Nanobody design against the addiction module toxin RelE from Actinomycetes

Target RelE sequence: MSWDVQFAPAAIRGLDRLPPRVVAAVVEFVTVTLPGNPYRMSKPLQGDLEGYYSARRGDYRVLFSLDEDRRVLLVGRIAHRADVYRPR

Starting nanobody (VHH) sequence: EVQLLESGGGLVQPGGSLRLSCAASGFTFRDRWMSWVRQAPGKGPEWVSGISAGRGNTYYADSVKGRFTISRDNSKNTLYLQMNSLRAEDTAVYYCARLNTDISTSPSGYRGQGTLVTVSS

Here is the predicted structure of the unmutated complex.
């Protein structure tokens, strides 16, 4: 059972800001590894980010949500761990 | 309506080369991250290569790095994948994909029908 991966505009901007060496690893993680077992590979967030999950790939974090009915994994942000949780 | 149409697949011997094309319409091509994804028989999809918006920075999965080259021609709304030094494990249906940024609608318009590449002696 697989998840359809979608990217919010902020996540695309996050990809464009990553160091070039990291981009391939993060995209492969987000599009192949994470959708294979999103609950196991992440932690639920609380507070203002309740309903979202955070997964890690090195020093980088992927914030995403899950739509069980549509089987969609929506990537909301991709950023360095120091930046990814900042309020918008 | 977003449309992506892949072409250029076929049967090729190991060590050979192919060039895939993807004609895009229905969106502002130069503004979008584009990628190639492949799916071998009986396996899940595998991300192959990506190119950012504009003139585009290029990115590759380790399995194809050094052998494949992604490019785009924004004046022709066309994405390309030059595949060299092909191996049997490259056999797959190759899909042109636009990273899906439209949260409210169906994802079906973000990937084409695919073009089959078979690498066999």
């Amino acid at each position: 059972m697989s998840w359809d991966v979608q990217f919010a505009p902020a996540a695309i901007r996050g990809l464009d800001r990553l160091p070039p060496r990291v981009v391939a690893a993060v995209v492969e993680f987000v599009t192949v590894t994470l959708p294979g077992n999103p609950y196991r590979m992440s932690k639920p967030l609380q507070g203002d980010l309740e309903g979202y999950y955070s997964a890690r790939r090195g020093d980088y974090r992927v914030l995403f949500s899950l739509d069980e009915d549509r089987r969609v994994l929506l990537v909301g942000r991709i950023a360095h761990r120091a930046d990814v949780y900042r309020p918008r | 309506e977003v449309q992506l149409l892949e072409s250029g697949g076929g049967l090729v011997q190991p060590g050979g080369s192919l060039r895939l094309s993807c004609a895009a319409s229905g969106f502002t091509f130069r503004d979008r991250w584009m990628s190639w994804v492949r799916q071998a028989p009986g396996k899940g999809p595998e991300w192959v290569s990506g190119i950012s918006a504009g003139r585009g920075n290029t990115y590759y999965a380790d399995s194809v790095k050094g052998r494949f080259t992604i490019s785009r021609d924004n004046s022709k709304n066309t994405l390309y994948l030059q595949m060299n030094s092909l191996r049997a494990e490259d056999t797959a249906v190759y899909y042109c994909a636009r990273l899906n940024t439209d949260i409210s609608t169906s994802p079906s318009g973000y990937r084409g029908q695919g073009t089959l590449v078979t690498v066999s002696s």

The site on RelE took in a helical surface (I12, L15, D16, P20, V23, A24, V27, E28, T31 and V32), the strand residues D4, Q6, F7 and L74, and the loop residues A8 and R70. Numbering runs sequentially along each chain and follows no antibody scheme. All structures and effects on binding described here were computed, not measured. Each trial altered the best design so far, called the parent sequence.

Trial 1 combined F29->V in CDR1 with T101->A in CDR3, and the pair was expected to strengthen the complex with RelE. The starting nanobody could not be placed reliably on the target, so there were no earlier contacts to compare. In the variant, V29 made no consistent contact, while A101 lightly brushed target F7, P9 and I12. A small nonpolar alanine may suit that hydrophobic patch better than a branched, polar threonine, but neither change was tested alone. Both were carried forward.

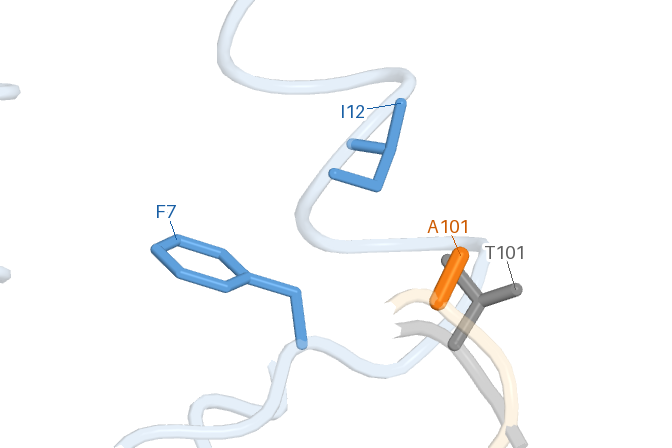
T101->A beside target F7 and I12, with the old side chain in gray, the new one in orange and target residues in blue. Dashes in these pictures mark polar contacts in a single prediction; the text counts only contacts that most of the models share.

Trial 2 made P107->L in CDR3, for which weaker binding was computed. The proline had rested against target D4, whereas the leucine variant had no dependable placement. Proline restricts the backbone, so its loss may have loosened a useful loop shape. The parent sequence was kept.

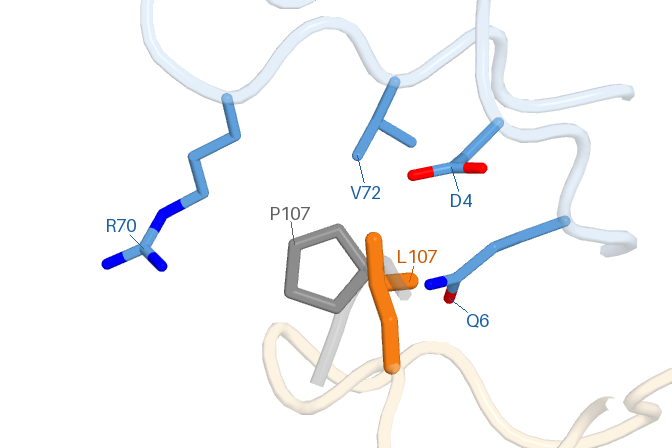
P107->L with target D4, Q6, R70 and V72.

Given R32->N in CDR1, the trial 3 variant was expected to far surpass the parent sequence in binding RelE. Neither the arginine nor the asparagine held a steady contact with the target, but CDR3 rearranged. The backbone hydrogen bond to target F7 passed from binder N100 to L99, N100 replaced L99 against target I12, and binder Y110 came to lie against target Q6. The benefit therefore seems indirect, perhaps because removing a long, charged side chain let the neighbouring loop settle differently. This variant became the parent sequence.

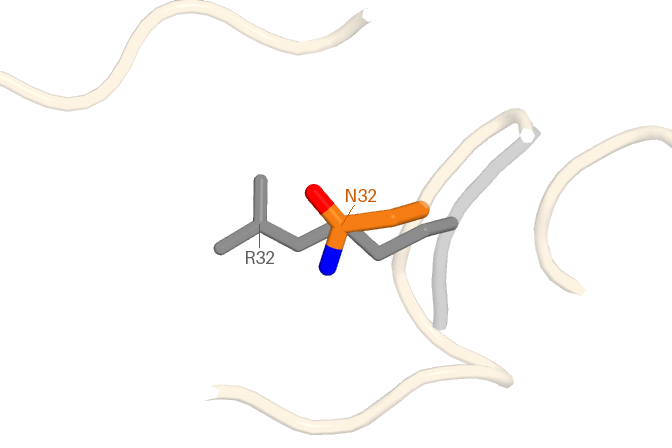
R32->N, with no target residue near enough to be drawn.

The trial 4 variant, with Y59->R in CDR2 and L99->K in CDR3, was predicted to bind far less strongly. Y59 had leaned on target V23, and L99 had lain against target F7 while hydrogen bonding to its backbone. With both changed, no reliable binding arrangement emerged. Placing positive charges against nonpolar surface was a likely cause, although the share of each change could not be separated. Both were dropped.

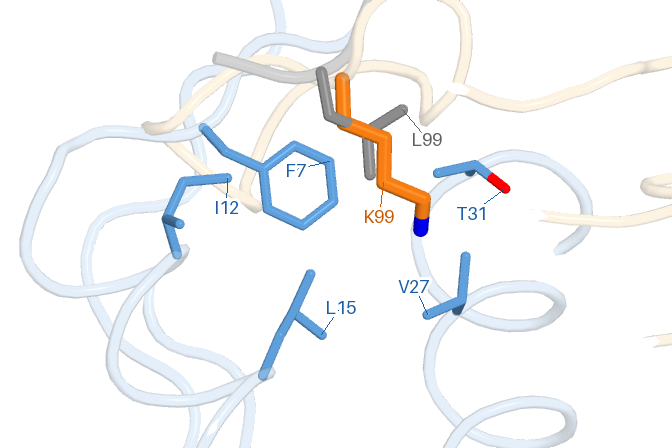
L99->K, with the variant overlaid on the earlier design's pose, among target F7, I12, L15, V27 and T31.

In trial 5, L99->M was expected to weaken the complex. Methionine preserved both the backbone hydrogen bond and the packing with target F7, but binder W33 lost its contact with target V27. Hydrophobic character alone was apparently not enough here, and the branched shape of leucine may support the surrounding packing better than a flexible, unbranched chain. Leucine stayed.

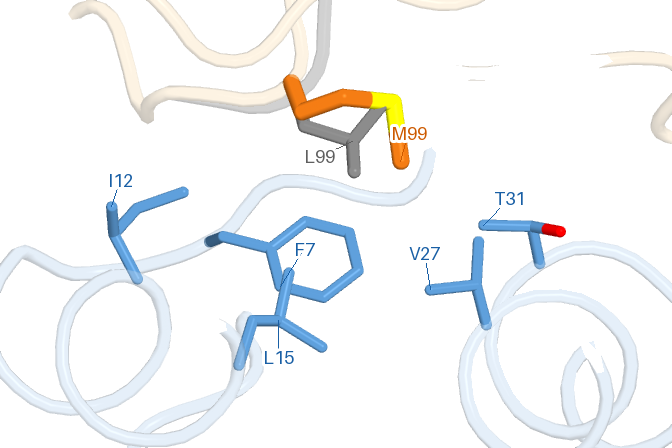
L99->M with target F7, I12, L15, V27 and T31.

For T105->E in CDR3, trial 6 gave weaker computed binding. The threonine had only grazed target R70, and the glutamate found no lasting partner. A salt bridge to that arginine might have seemed plausible, but none appeared, a reminder that nearby opposite charges need not pair. The small difference in contacts did not readily explain the loss, and the change was not kept.

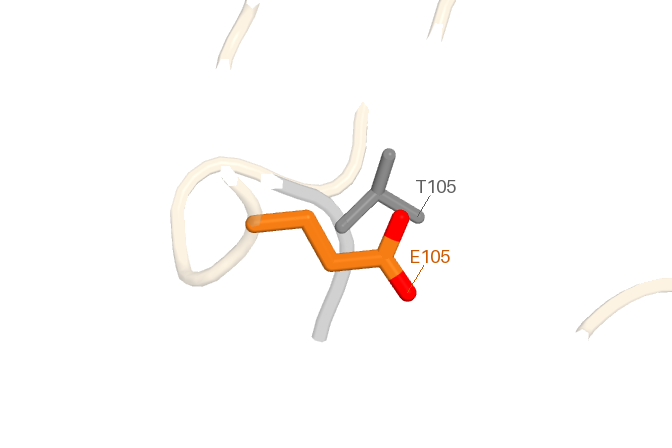
T105->E, with no target residue within drawing range.

With N100->G in CDR3, the trial 7 variant was expected to fall far short of the parent sequence. Asparagine had sat firmly against target I12, while glycine only skimmed target F7 and I12. Binder L99 also lost its backbone hydrogen bond to F7, and binder W33 came away from target V27. Glycine removes the side chain and frees the backbone, either of which could have unsettled this stretch of the loop. N100 was retained.

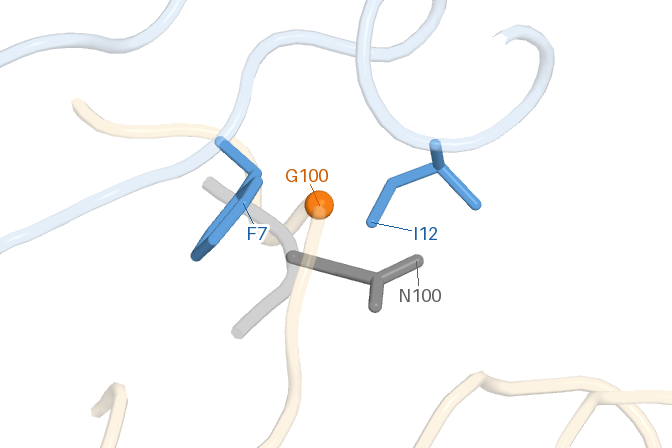
N100->G beside target F7 and I12.

Trial 8 repeated P107->L, now in the parent sequence carrying N32, and the variant was predicted to bind less strongly. In this background the proline lay against target R70. Leucine kept that contact and also reached target V72, but binder Y110 parted from target Q6. The added hydrophobic contact apparently did not make up for the disturbance further along the loop, in keeping with a shaping role for proline. The change was again discarded.

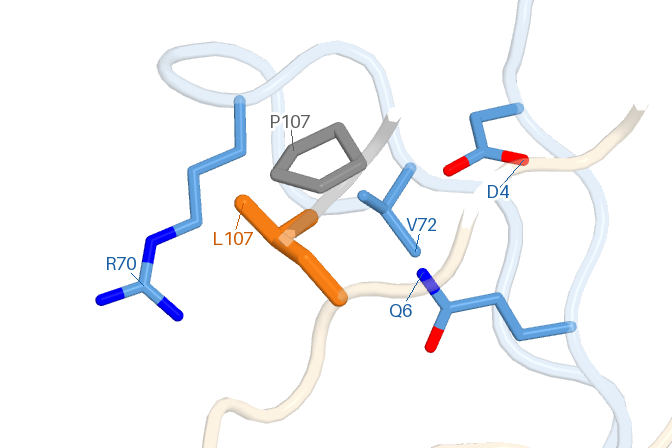
P107->L, with the old binder overlaid on the new pose, near target D4, Q6, R70 and V72.

Trial 9 paired W33->M in CDR1 with N100->W in CDR3, which was expected to weaken the complex greatly. W33 had nestled among target I12, L15, V23 and V27 and formed a hydrogen bond to target D16, while N100 had also met I12. The variant could not be positioned with any confidence. Methionine has neither the broad ring nor the hydrogen bond donor of tryptophan, and a tryptophan at position 100 may have crowded the interface. Either or both could have been responsible, and neither was kept.

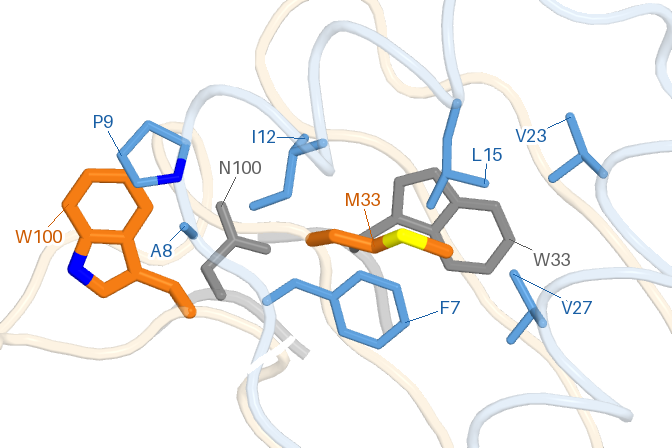
W33->M and N100->W with target F7, A8, P9, I12, L15, V23 and V27.

Trial 10 introduced T105->W, and much weaker binding was computed. In place of the glancing contact of threonine with target R70, tryptophan pressed against target L74, and the contact between binder Y110 and target Q6 disappeared. Accommodating the large ring may have displaced the loop. Together with the glutamate result, this suggested that a small residue suits position 105, and threonine remained.

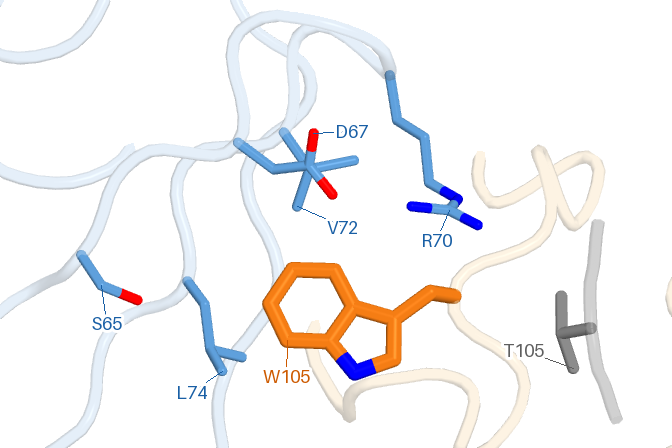
T105->W, with the old binder overlaid on the new pose, near target S65, D67, R70, V72 and L74.

Given S35->K in CDR1, the trial 11 variant was expected to trail the parent sequence by a wide margin. Serine had made only faint contact with target V27, and with lysine the nanobody had no well-defined position on RelE. There was probably little room for a long, charged side chain facing that valine, so a light contact need not mean free space. The change was rejected.

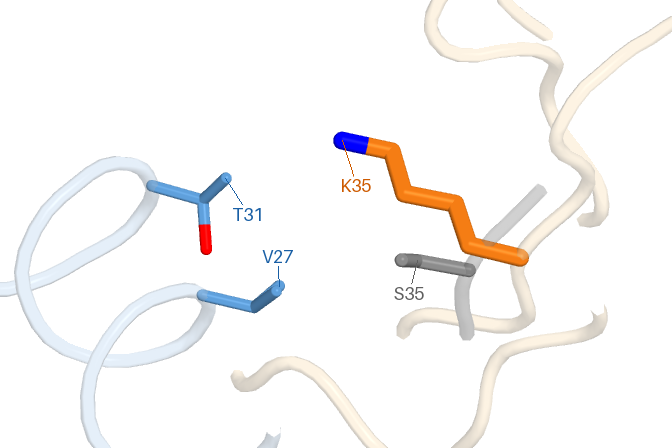
S35->K beside target V27 and T31.

The Y59->W variant of trial 12 was predicted to bind much less strongly. Tyrosine and tryptophan both lay against target V23, so the contacts did not explain the result. The larger ring may simply have fitted this part of the helix less well. Tyrosine was kept.

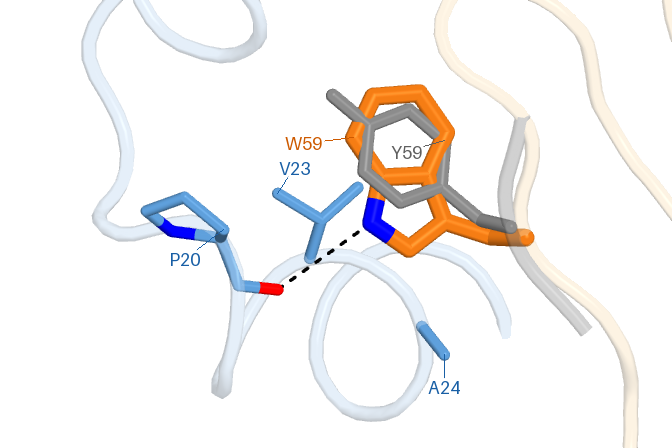
Y59->W with target P20, V23 and A24.

In trial 13, W33->K and P107->E together were expected to weaken the complex severely. The parent sequence had W33 in the hydrophobic patch around target I12 and V27, hydrogen bonded to target D16, and P107 against target R70. The variant yielded no trustworthy model of the complex. Although each new charge was opposite to that of a nearby target residue, any attraction was apparently too little to replace the tryptophan packing, the proline rigidity or both. Neither change went forward.

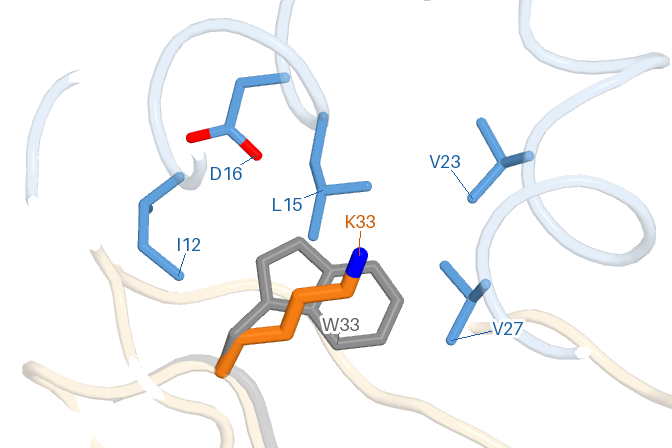
W33->K, with the variant overlaid on the earlier design's pose, among target I12, L15, D16, V23 and V27.

Trial 14 combined A101->S and P107->A in CDR3, with much weaker binding as the computed result. Serine kept the backbone hydrogen bond that A101 made with target F7 in the parent sequence. At position 107, the firm contact of proline with target R70 gave way to marginal ones with target Q6, R70 and V72, and binder Y110 lost its hold on Q6. This echoed the loss seen in trial 8, but a cost from the added serine hydroxyl could not be excluded. Both changes were set aside.

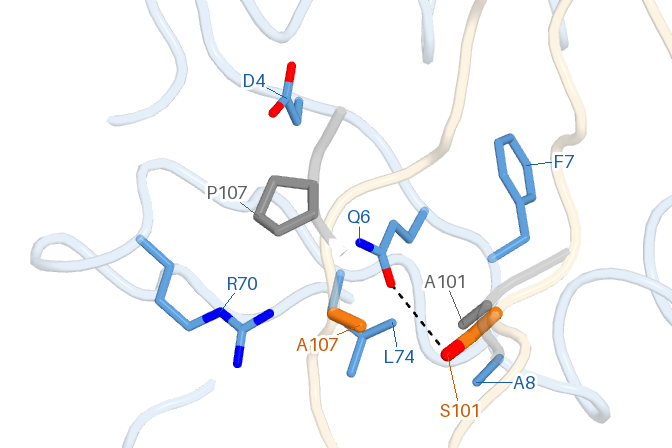
A101->S and P107->A with target D4, Q6, F7, A8, R70 and L74.

With N100->S, the trial 15 variant was expected to fall far below the parent sequence in binding. Serine scarcely reached target I12, where asparagine had been in close contact, and binder Y110 again separated from target Q6. Keeping a polar side chain was not sufficient, possibly because serine was too short to fill the space. The parent sequence stood.

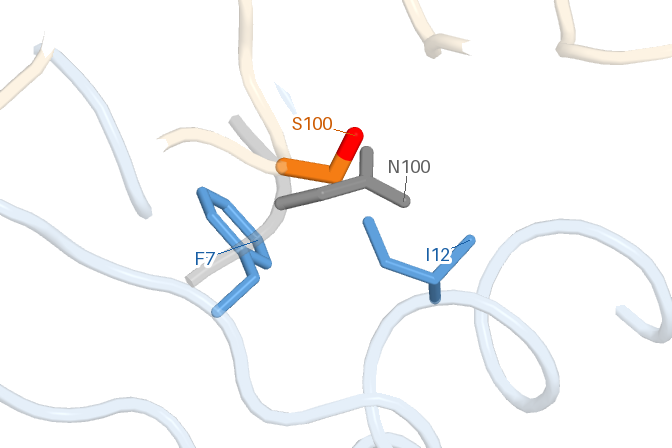
N100->S beside target F7 and I12.

The N100->L variant of trial 16 was predicted to bind far less strongly. Leucine settled against target P9 instead of I12, and binder W33 lost its contact with target V27. Since leucine is close to asparagine in size, the position seemed to depend on shape and polarity together, which would also fit the glycine, serine and tryptophan variants. The change was not adopted.

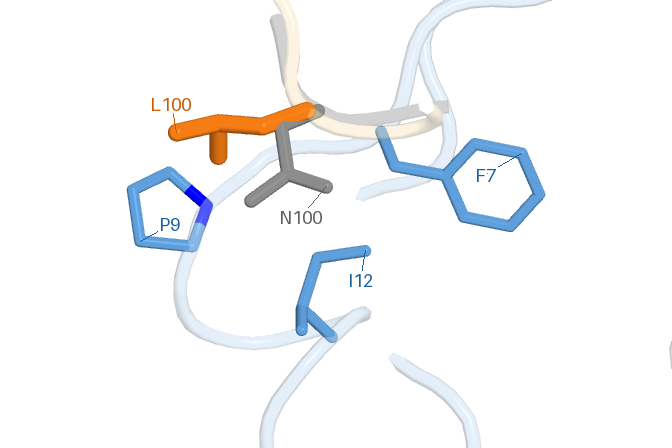
N100->L with target F7, P9 and I12.

The best design overall was the trial 3 variant, carrying F29->V, R32->N and T101->A. It had a confidently modelled interface and was predicted to bind far better than the starting nanobody.

Final nanobody sequence: EVQLLESGGGLVQPGGSLRLSCAASGFTVRDNWMSWVRQAPGKGPEWVSGISAGRGNTYYADSVKGRFTISRDNSKNTLYLQMNSLRAEDTAVYYCARLNADISTSPSGYRGQGTLVTVSS

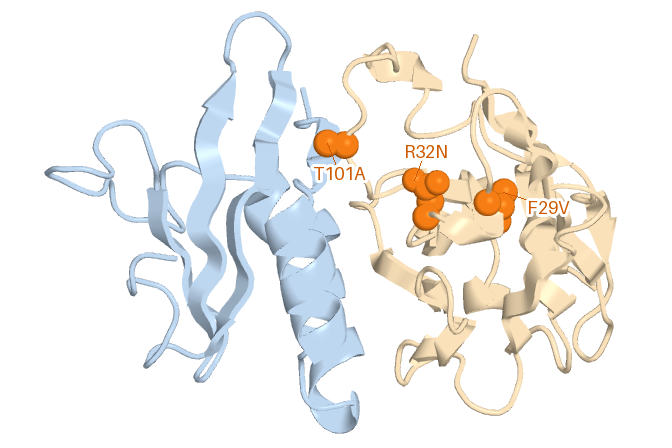
The whole final complex, with RelE in pale blue, the nanobody in pale orange and the side chains that differ from the start as orange spheres.

On the helical surface of RelE, the predictions favored aromatic side chains. Binder W33 covered target I12, L15, V23 and V27 while hydrogen bonding to D16, and tyrosine was preferred to tryptophan at binder position 59, against target V23. The framework contributed as well, with binder W47 against target A24, V27 and E28 and binder P45 against target V32, although neither was varied. Nearby in CDR1, the predictions preferred a small serine to lysine at position 35 and asparagine to arginine at position 32, even though position 32 made no steady contact itself.

Along the target strand, the predictions favored a CDR3 that paired the backbones of L99 and A101 with that of target F7. The preferred loop had a branched, hydrophobic leucine at 99, a medium-sized polar asparagine at 100 against target I12, small residues at 101 and 105, a rigid proline at 107 against target R70, and Y110 against target Q6. They disfavored new charges facing the hydrophobic surface, replacement of binder N100 or P107, and bulkier side chains that gained a local contact while binder W33 or Y110 lost one.